# Nanobody variants against a DUF3572 family protein

The target is a DUF3572 family protein from Labrys.

Target sequence: MFRQTAGQAAQKQRAEEIATSALGFIAADEDRLNGFFTATGLSPDEIRSAAAKPGFLASVLQHVLSDEESAASFAAENGLSPEDLQRTAFQLGIRWD

Starting nanobody (VHH), numbered sequentially along the chain: QWQLVESGGGLVQAGGSLRLSCTASGFTVSDYVVGWYRQTAGNEREWVAFIWRDGITIYADSVKGRFTISRDNAKNTVYLQMNSLKPEDTAVYYCATIFRRGSLWRIYWGQGTPVTVSS

The two are predicted to dock like this:
Amino acid sequence: MFRQTAGQAAQKQRAEEIATSALGFIAADEDRLNGFFTATGLSPDEIRSAAAKPGFLASVLQHVLSDEESAASFAAENGLSPEDLQRTAFQLGIRWD
Amino acid sequence: QWQLVESGGGLVQAGGSLRLSCTASGFTVSDYVVGWYRQTAGNEREWVAFIWRDGITIYADSVKGRFTISRDNAKNTVYLQMNSLKPEDTAVYYCATIFRRGSLWRIYWGQGTPVTVSS
Repeated sequence: MFRQTAGQAAQKQRAEEIATSALGFIAADEDRLNGFFTATGLSPDEIRSAAAKPGFLASVLQHVLSDEESAASFAAENGLSPEDLQRTAFQLGIRWD
Repeated sequence: QWQLVESGGGLVQAGGSLRLSCTASGFTVSDYVVGWYRQTAGNEREWVAFIWRDGITIYADSVKGRFTISRDNAKNTVYLQMNSLKPEDTAVYYCATIFRRGSLWRIYWGQGTPVTVSS
């Protein structure tokens, strides 16, 4: 990665922070947790393997954003605008519509 | 049956350190992912850190570099070493594990240990 502006580095760090909040959002509630495991097909053993791979936090956020109600709840709880979510998705290489 | 007991909380000044302990009974702590969470009044529990079965760790961004999760298999205990504490770290800290019962994934919670960081 070549040296880019401080703004670009800050945007990526912010995106990672938001994705970490999505992990917390899921991991604190059994219904969200079961939704995540069902959608991804992961078990606790497989979560360990997934967590060691690049992009785990991005996949967690992608799961939250894949359902409109989950995305809205997550955004409301974290004070995030649709623009914040779009920027985050871009920085993490995930698709959100 | 299963039990998770947190200890080590208390009052500490900003910049200080605490070590929390989470001792498990009824199951072997190294067979599961174990996590630390924290909760302030009026808010949902916030994830802090996980330690996986093979010892790999992951941290919330707000604590990375300051907190360390570790495990002592001989004592069936998971620790959270909290350094460079800030007033915003004030919370009740819970340990928990994720397990499967039938077709459902469940979170088993400890009782919590309060931490107060004064400025």

Every structure and binding outcome here is a prediction from modeling, and none is a measurement.

## Trial 1: W52E

Binder W52, in CDR2, packs against target R48. Replacing it with glutamate has essentially no predicted effect, and the starting design remains the baseline.

E52 still touches R48 and also meets target D45. Attraction to the arginine may offset repulsion from the aspartate and the loss of the ring.

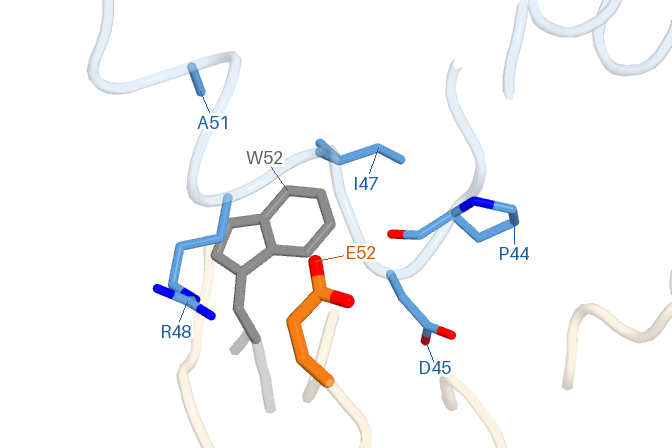
W52E with target P44, D45, I47, R48 and A51, showing the old side chain in gray, the new in orange and target residues in blue. Only one of the repeated predictions is pictured each time, with dashes for its possible hydrogen bonds; the description keeps to bonds found in a majority of the models.

## Trial 2: W52Y

The same tryptophan, resting on target R48, becomes tyrosine. The predicted verdict is an impaired binder, so the baseline stands.

The variant finds no reliable placement on the target, leaving no contacts to interpret. An aromatic ring alone is apparently not enough here.

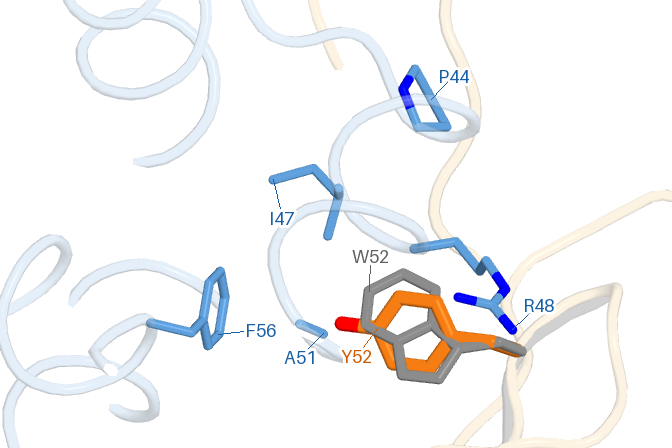
W52Y overlaid on the baseline pose, with target P44, I47, R48, A51 and F56.

## Trial 3: R53N

Binder R53, in CDR2, forms a salt bridge with target D45. With asparagine in its place, predicted affinity rises, and R53N enters the baseline.

N53 makes no persistent target contact in this model, so the contacts do not explain the gain. A salt bridge need not be a net benefit, since pairing charges costs them both hydration and freedom of movement.

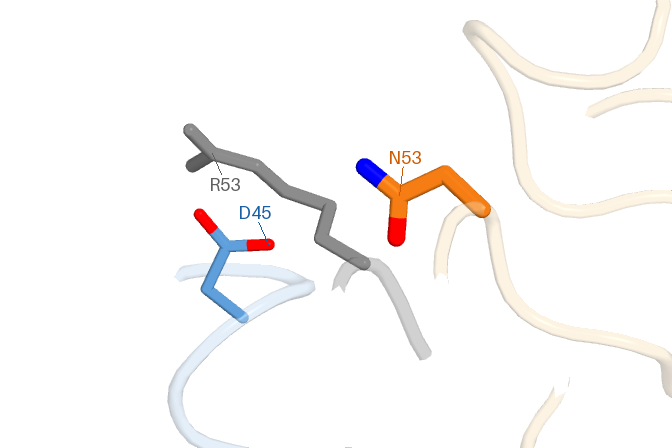
R53N with target D45.

## Trial 4: W52L

Binder W52, now against target I47 and R48, becomes leucine. The mutation is predicted to be unfavorable and is dropped.

L52 has no lasting hold on the target, and binder R106 loses its packing on target E30. Leucine probably lacks the reach of tryptophan, with no charge to compensate as glutamate might.

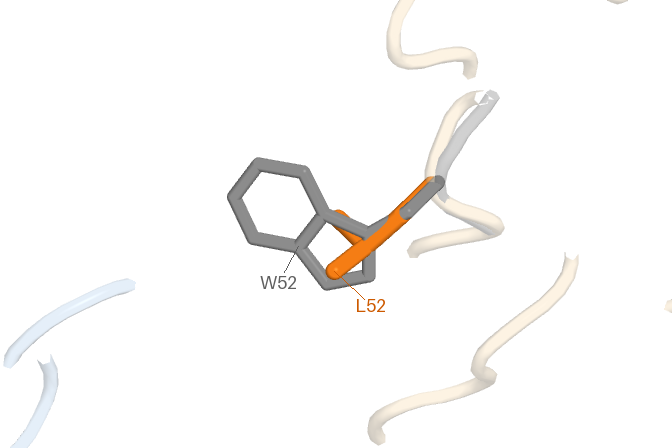
W52L with the previous binder overlaid on the new pose, and no target residue near enough to draw.

## Trial 5: D54W

Binder D54, in CDR2, packs against target R48 and forms a salt bridge with it. For the tryptophan variant, the computed verdict is a severely impaired binder. D54 stays.

No dependable pose emerges. Either the lost charge or the added bulk could be responsible.

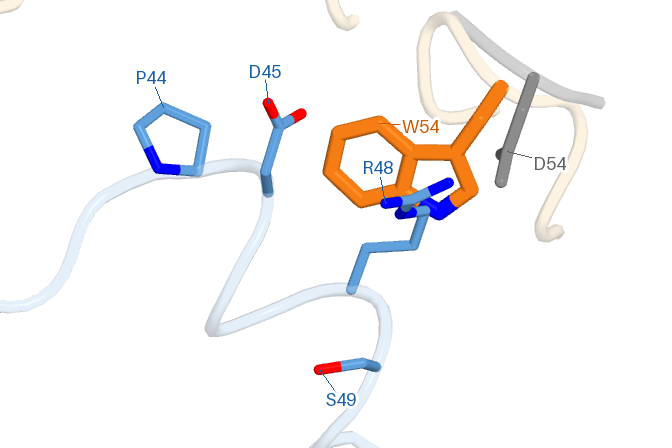
D54W overlaid on the baseline pose, with target P44, D45, R48 and S49.

## Trial 6: D54Q

Glutamine now replaces the aspartate paired with target R48. With D54Q, predicted affinity falls sharply, and the baseline is unchanged.

Again the pose is uncertain. Since a modest polar residue also fares badly, the position seems to need the charge or short length of aspartate.

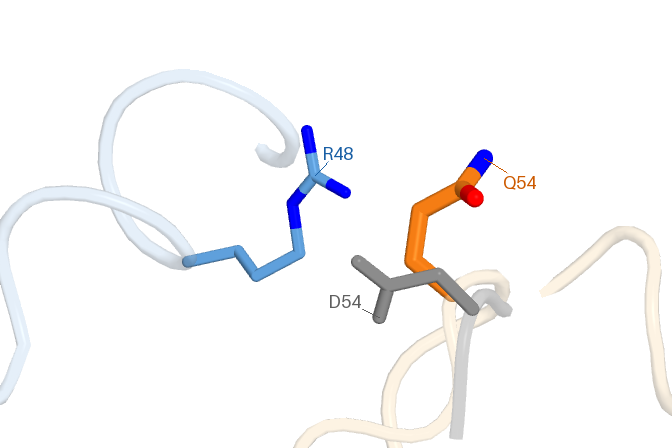
D54Q overlaid on the baseline pose, with target R48.

## Trial 7: R100Y

Binder R100, in CDR3, has no consistent target partner. Tyrosine here is predicted to be favorable, and R100Y joins R53N in the baseline.

Y100 packs against target P44, while binder W52 gains contact with target A51. Aromatic rings stack well on proline, which plausibly accounts for the gain.

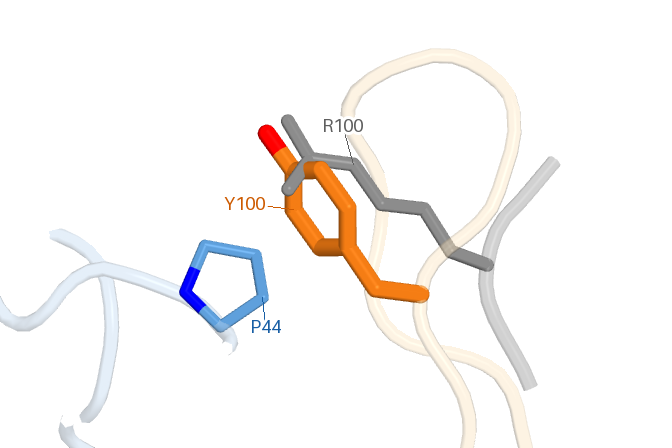
R100Y with target P44.

## Trial 8: F50Y

Binder F50, in CDR2, lies against target L23 and A27, and tyrosine adds a single hydroxyl to it. The predicted verdict is a much weaker binder, so F50 is retained.

Y50 keeps the A27 contact but loses L23. This nonpolar patch probably accommodates a hydroxyl poorly.

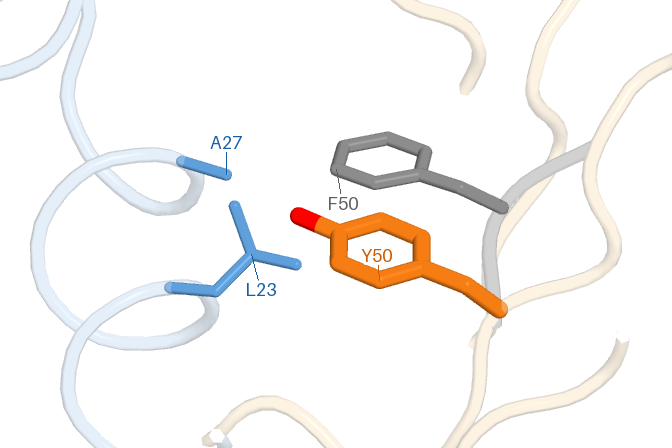
F50Y with target L23 and A27.

## Trial 9: L104R

Binder L104, in CDR3, only grazes target N34. With arginine here, modeled affinity rises, and L104R is carried forward alongside R53N and R100Y.

R104 packs against N34 and forms a salt bridge with target D31, although binder I107 loses contact with target A28. A long, positive side chain appears better suited than leucine to this polar, acidic stretch.

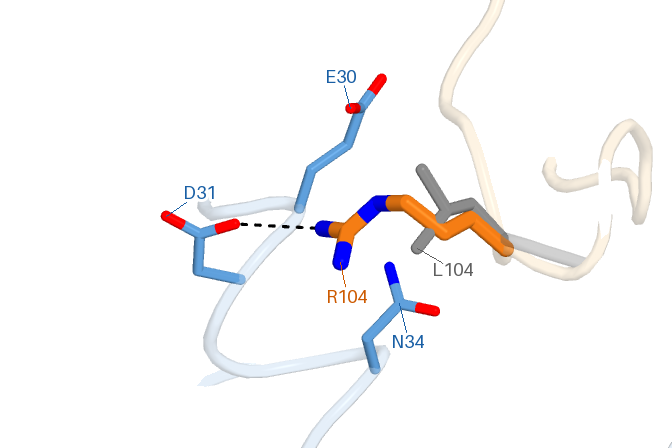
L104R with target E30, D31 and N34.

## Trial 10: Y59A

Binder Y59, in CDR2, brushes target T20. Trimming it to alanine has no appreciable predicted effect, and the baseline keeps tyrosine.

A59 is just as marginal a neighbor of T20, and binder W52 loses its hydrogen bond to the backbone of target I47. The tyrosine ring seems to contribute little.

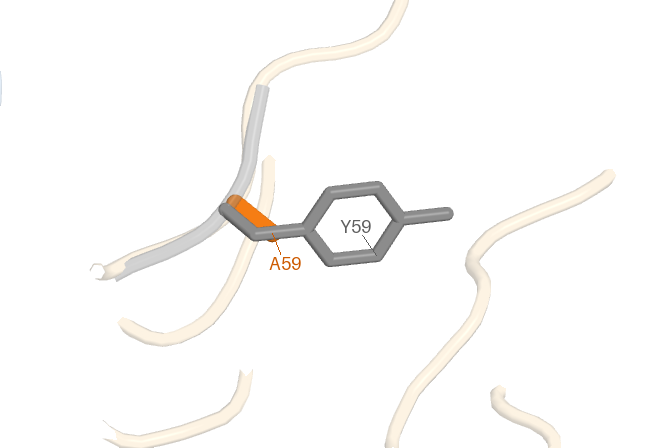
Y59A, with no target residue near enough to draw.

## Trial 11: W52L

In the current baseline, binder W52 hydrogen-bonds to the backbone of target I47 and R48 and packs against R48, A51 and F56. The computed verdict on leucine in this setting is a severely impaired binder. W52 stays.

L52 again makes no stable contact. Binder W47, F50 and I56 also lose packing, though binder W105 gains target L33. The penalty may be larger than in trial 4 because tryptophan now does more, and leucine offers neither its broad ring nor its ring NH.

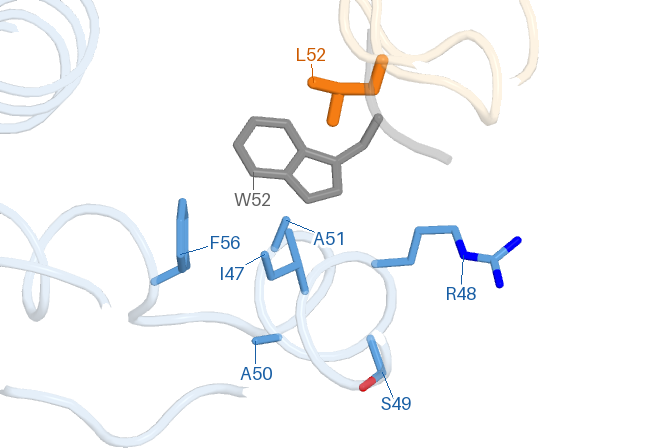
W52L with target I47, R48, S49, A50, A51 and F56.

## Trial 12: I58V

Binder I58, in CDR2, touches target L23 and F56. With valine, one carbon smaller, predicted affinity falls, and the mutation is not kept.

V58 only skims target T20 and L23. It is probably too short to fill the space beside the hydrophobic pair.

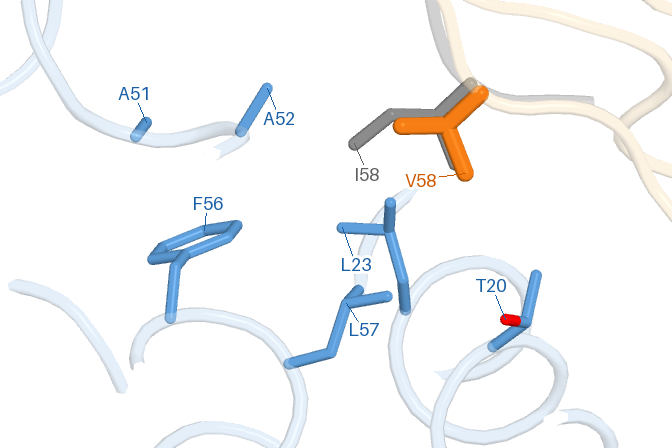
I58V with target T20, L23, A51, A52, F56 and L57.

## Trial 13: W105Q

Binder W105, in CDR3, sits among target N34, F37, P44 and I47 and makes a backbone hydrogen bond to N34. Glutamine here is predicted to be strongly unfavorable, so the baseline holds.

The variant cannot be placed with confidence. A smaller, polar side chain presumably cannot cover this largely nonpolar surface.

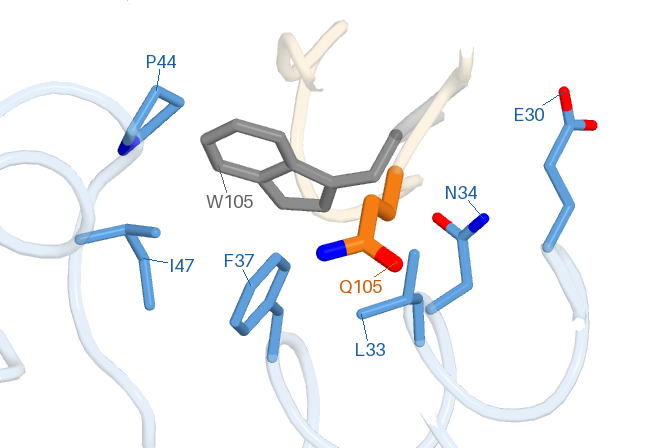
W105Q overlaid on the baseline pose, with target E30, L33, N34, F37, P44 and I47.

## Trial 14: I58W

Binder I58, against target L23 and F56, now becomes tryptophan. The predicted verdict is an equivalent binder, and isoleucine remains.

W58 keeps both contacts and adds target A51. Elsewhere, binder E44 gains a salt bridge with target R32, while binder W47 and F50 lose some packing, among other shifts. These changes may cancel, suggesting that extra bulk is tolerated here without being rewarded.

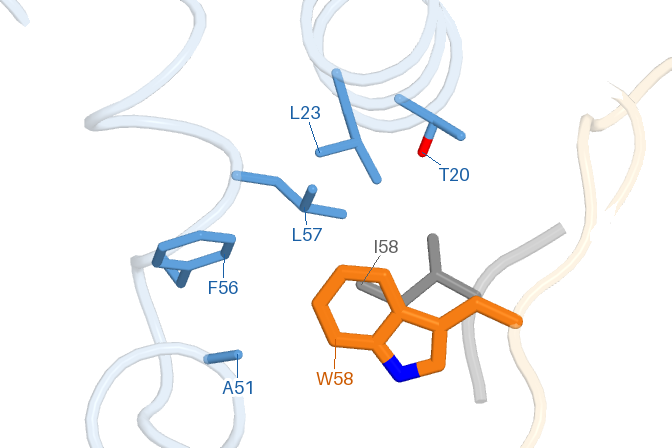
I58W with target T20, L23, A51, F56 and L57.

## Trial 15: D54F

In this baseline, binder D54 makes only glancing contact with target S49 and A52. With phenylalanine, predicted affinity falls steeply, and D54 is retained.

F54 packs against target R48 and A51. Binder W47 and F50 lose their hold on target L23, while other contacts form nearby, so the ring may shift how the binder sits. Aspartate is preferred even without its earlier salt bridge, perhaps for the loop shape it supports, but the contacts do not settle this.

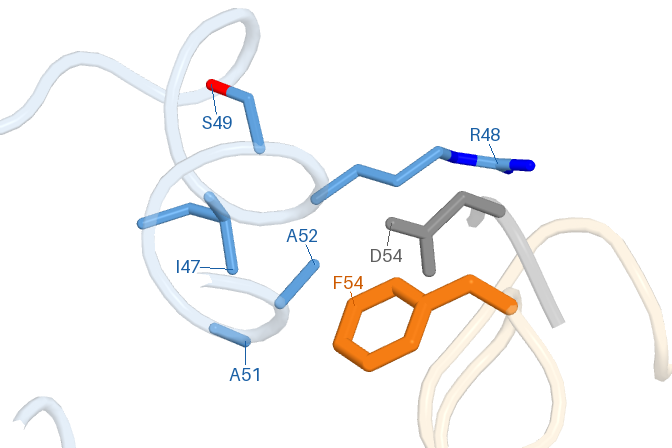
D54F with target I47, R48, S49, A51 and A52.

## Trial 16: Y100V

Binder Y100, resting on target P44, becomes valine. The mutation is computed to be highly unfavorable, and tyrosine stays.

V100 still touches P44, so contact alone is insufficient. Among other changes, binder W52 loses its hydrogen bond to target I47 and its packing on target F56. The flat tyrosine ring may cover the proline and support the neighboring interface better than valine or arginine can.

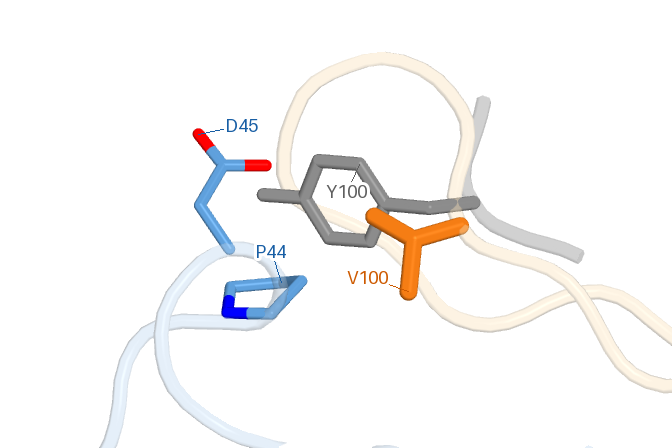
Y100V with the previous binder overlaid on the new pose, beside target P44 and D45.

## Trial 17: W105K

Lysine replaces binder W105, which contacts target N34, F37, P44 and I47. The predicted verdict is a greatly impaired binder, and the baseline is unchanged.

As with glutamine, no trustworthy pose results. Lysine has length, but probably lacks the broad nonpolar face that this site calls for.

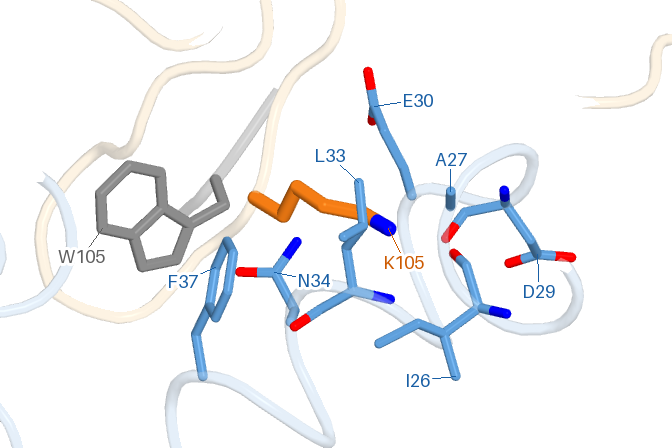
W105K overlaid on the baseline pose, with target I26, A27, D29, E30, L33, N34 and F37.

## The final design

The best design of the series carries R53N, R100Y and L104R. It is predicted to bind far better than the start, with moderate confidence in the modeled interface.

Final sequence: QWQLVESGGGLVQAGGSLRLSCTASGFTVSDYVVGWYRQTAGNEREWVAFIWNDGITIYADSVKGRFTISRDNAKNTVYLQMNSLKPEDTAVYYCATIFYRGSRWRIYWGQGTPVTVSS

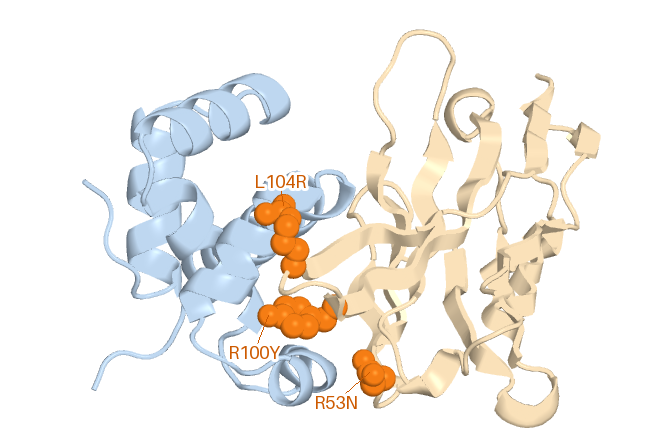
The final complex, with the target in pale blue, the binder in pale orange and the side chains from R53N, R100Y and L104R as orange spheres.

## What this target wants from a binder

On this mostly helical site, the predictions favor aromatic side chains at four binder positions. W105 covers target F37, P44 and I47, and Y100 also rests on P44. W52 packs against target R48, A51 and F56 while hydrogen-bonding to the backbone, and F50 meets target L23 and A27. Binder position 58 does best with a hydrophobic residue at least as large as isoleucine. Binder Y37, W47 and I107 also contact the target, but their preferences are untested.

Among polar residues, the predictions favor arginine at binder position 104, opposite target D31, aspartate at 54, and asparagine over arginine at 53. Position 59 tolerates alanine.

They argue against a hydroxyl at 50, leucine or tyrosine at 52, glutamine or large rings at 54, valine at 58 or 100, and glutamine or lysine at 105. Similarity is a poor guide here: in the starting design, glutamate at 52 is predicted to preserve binding where tyrosine weakens it.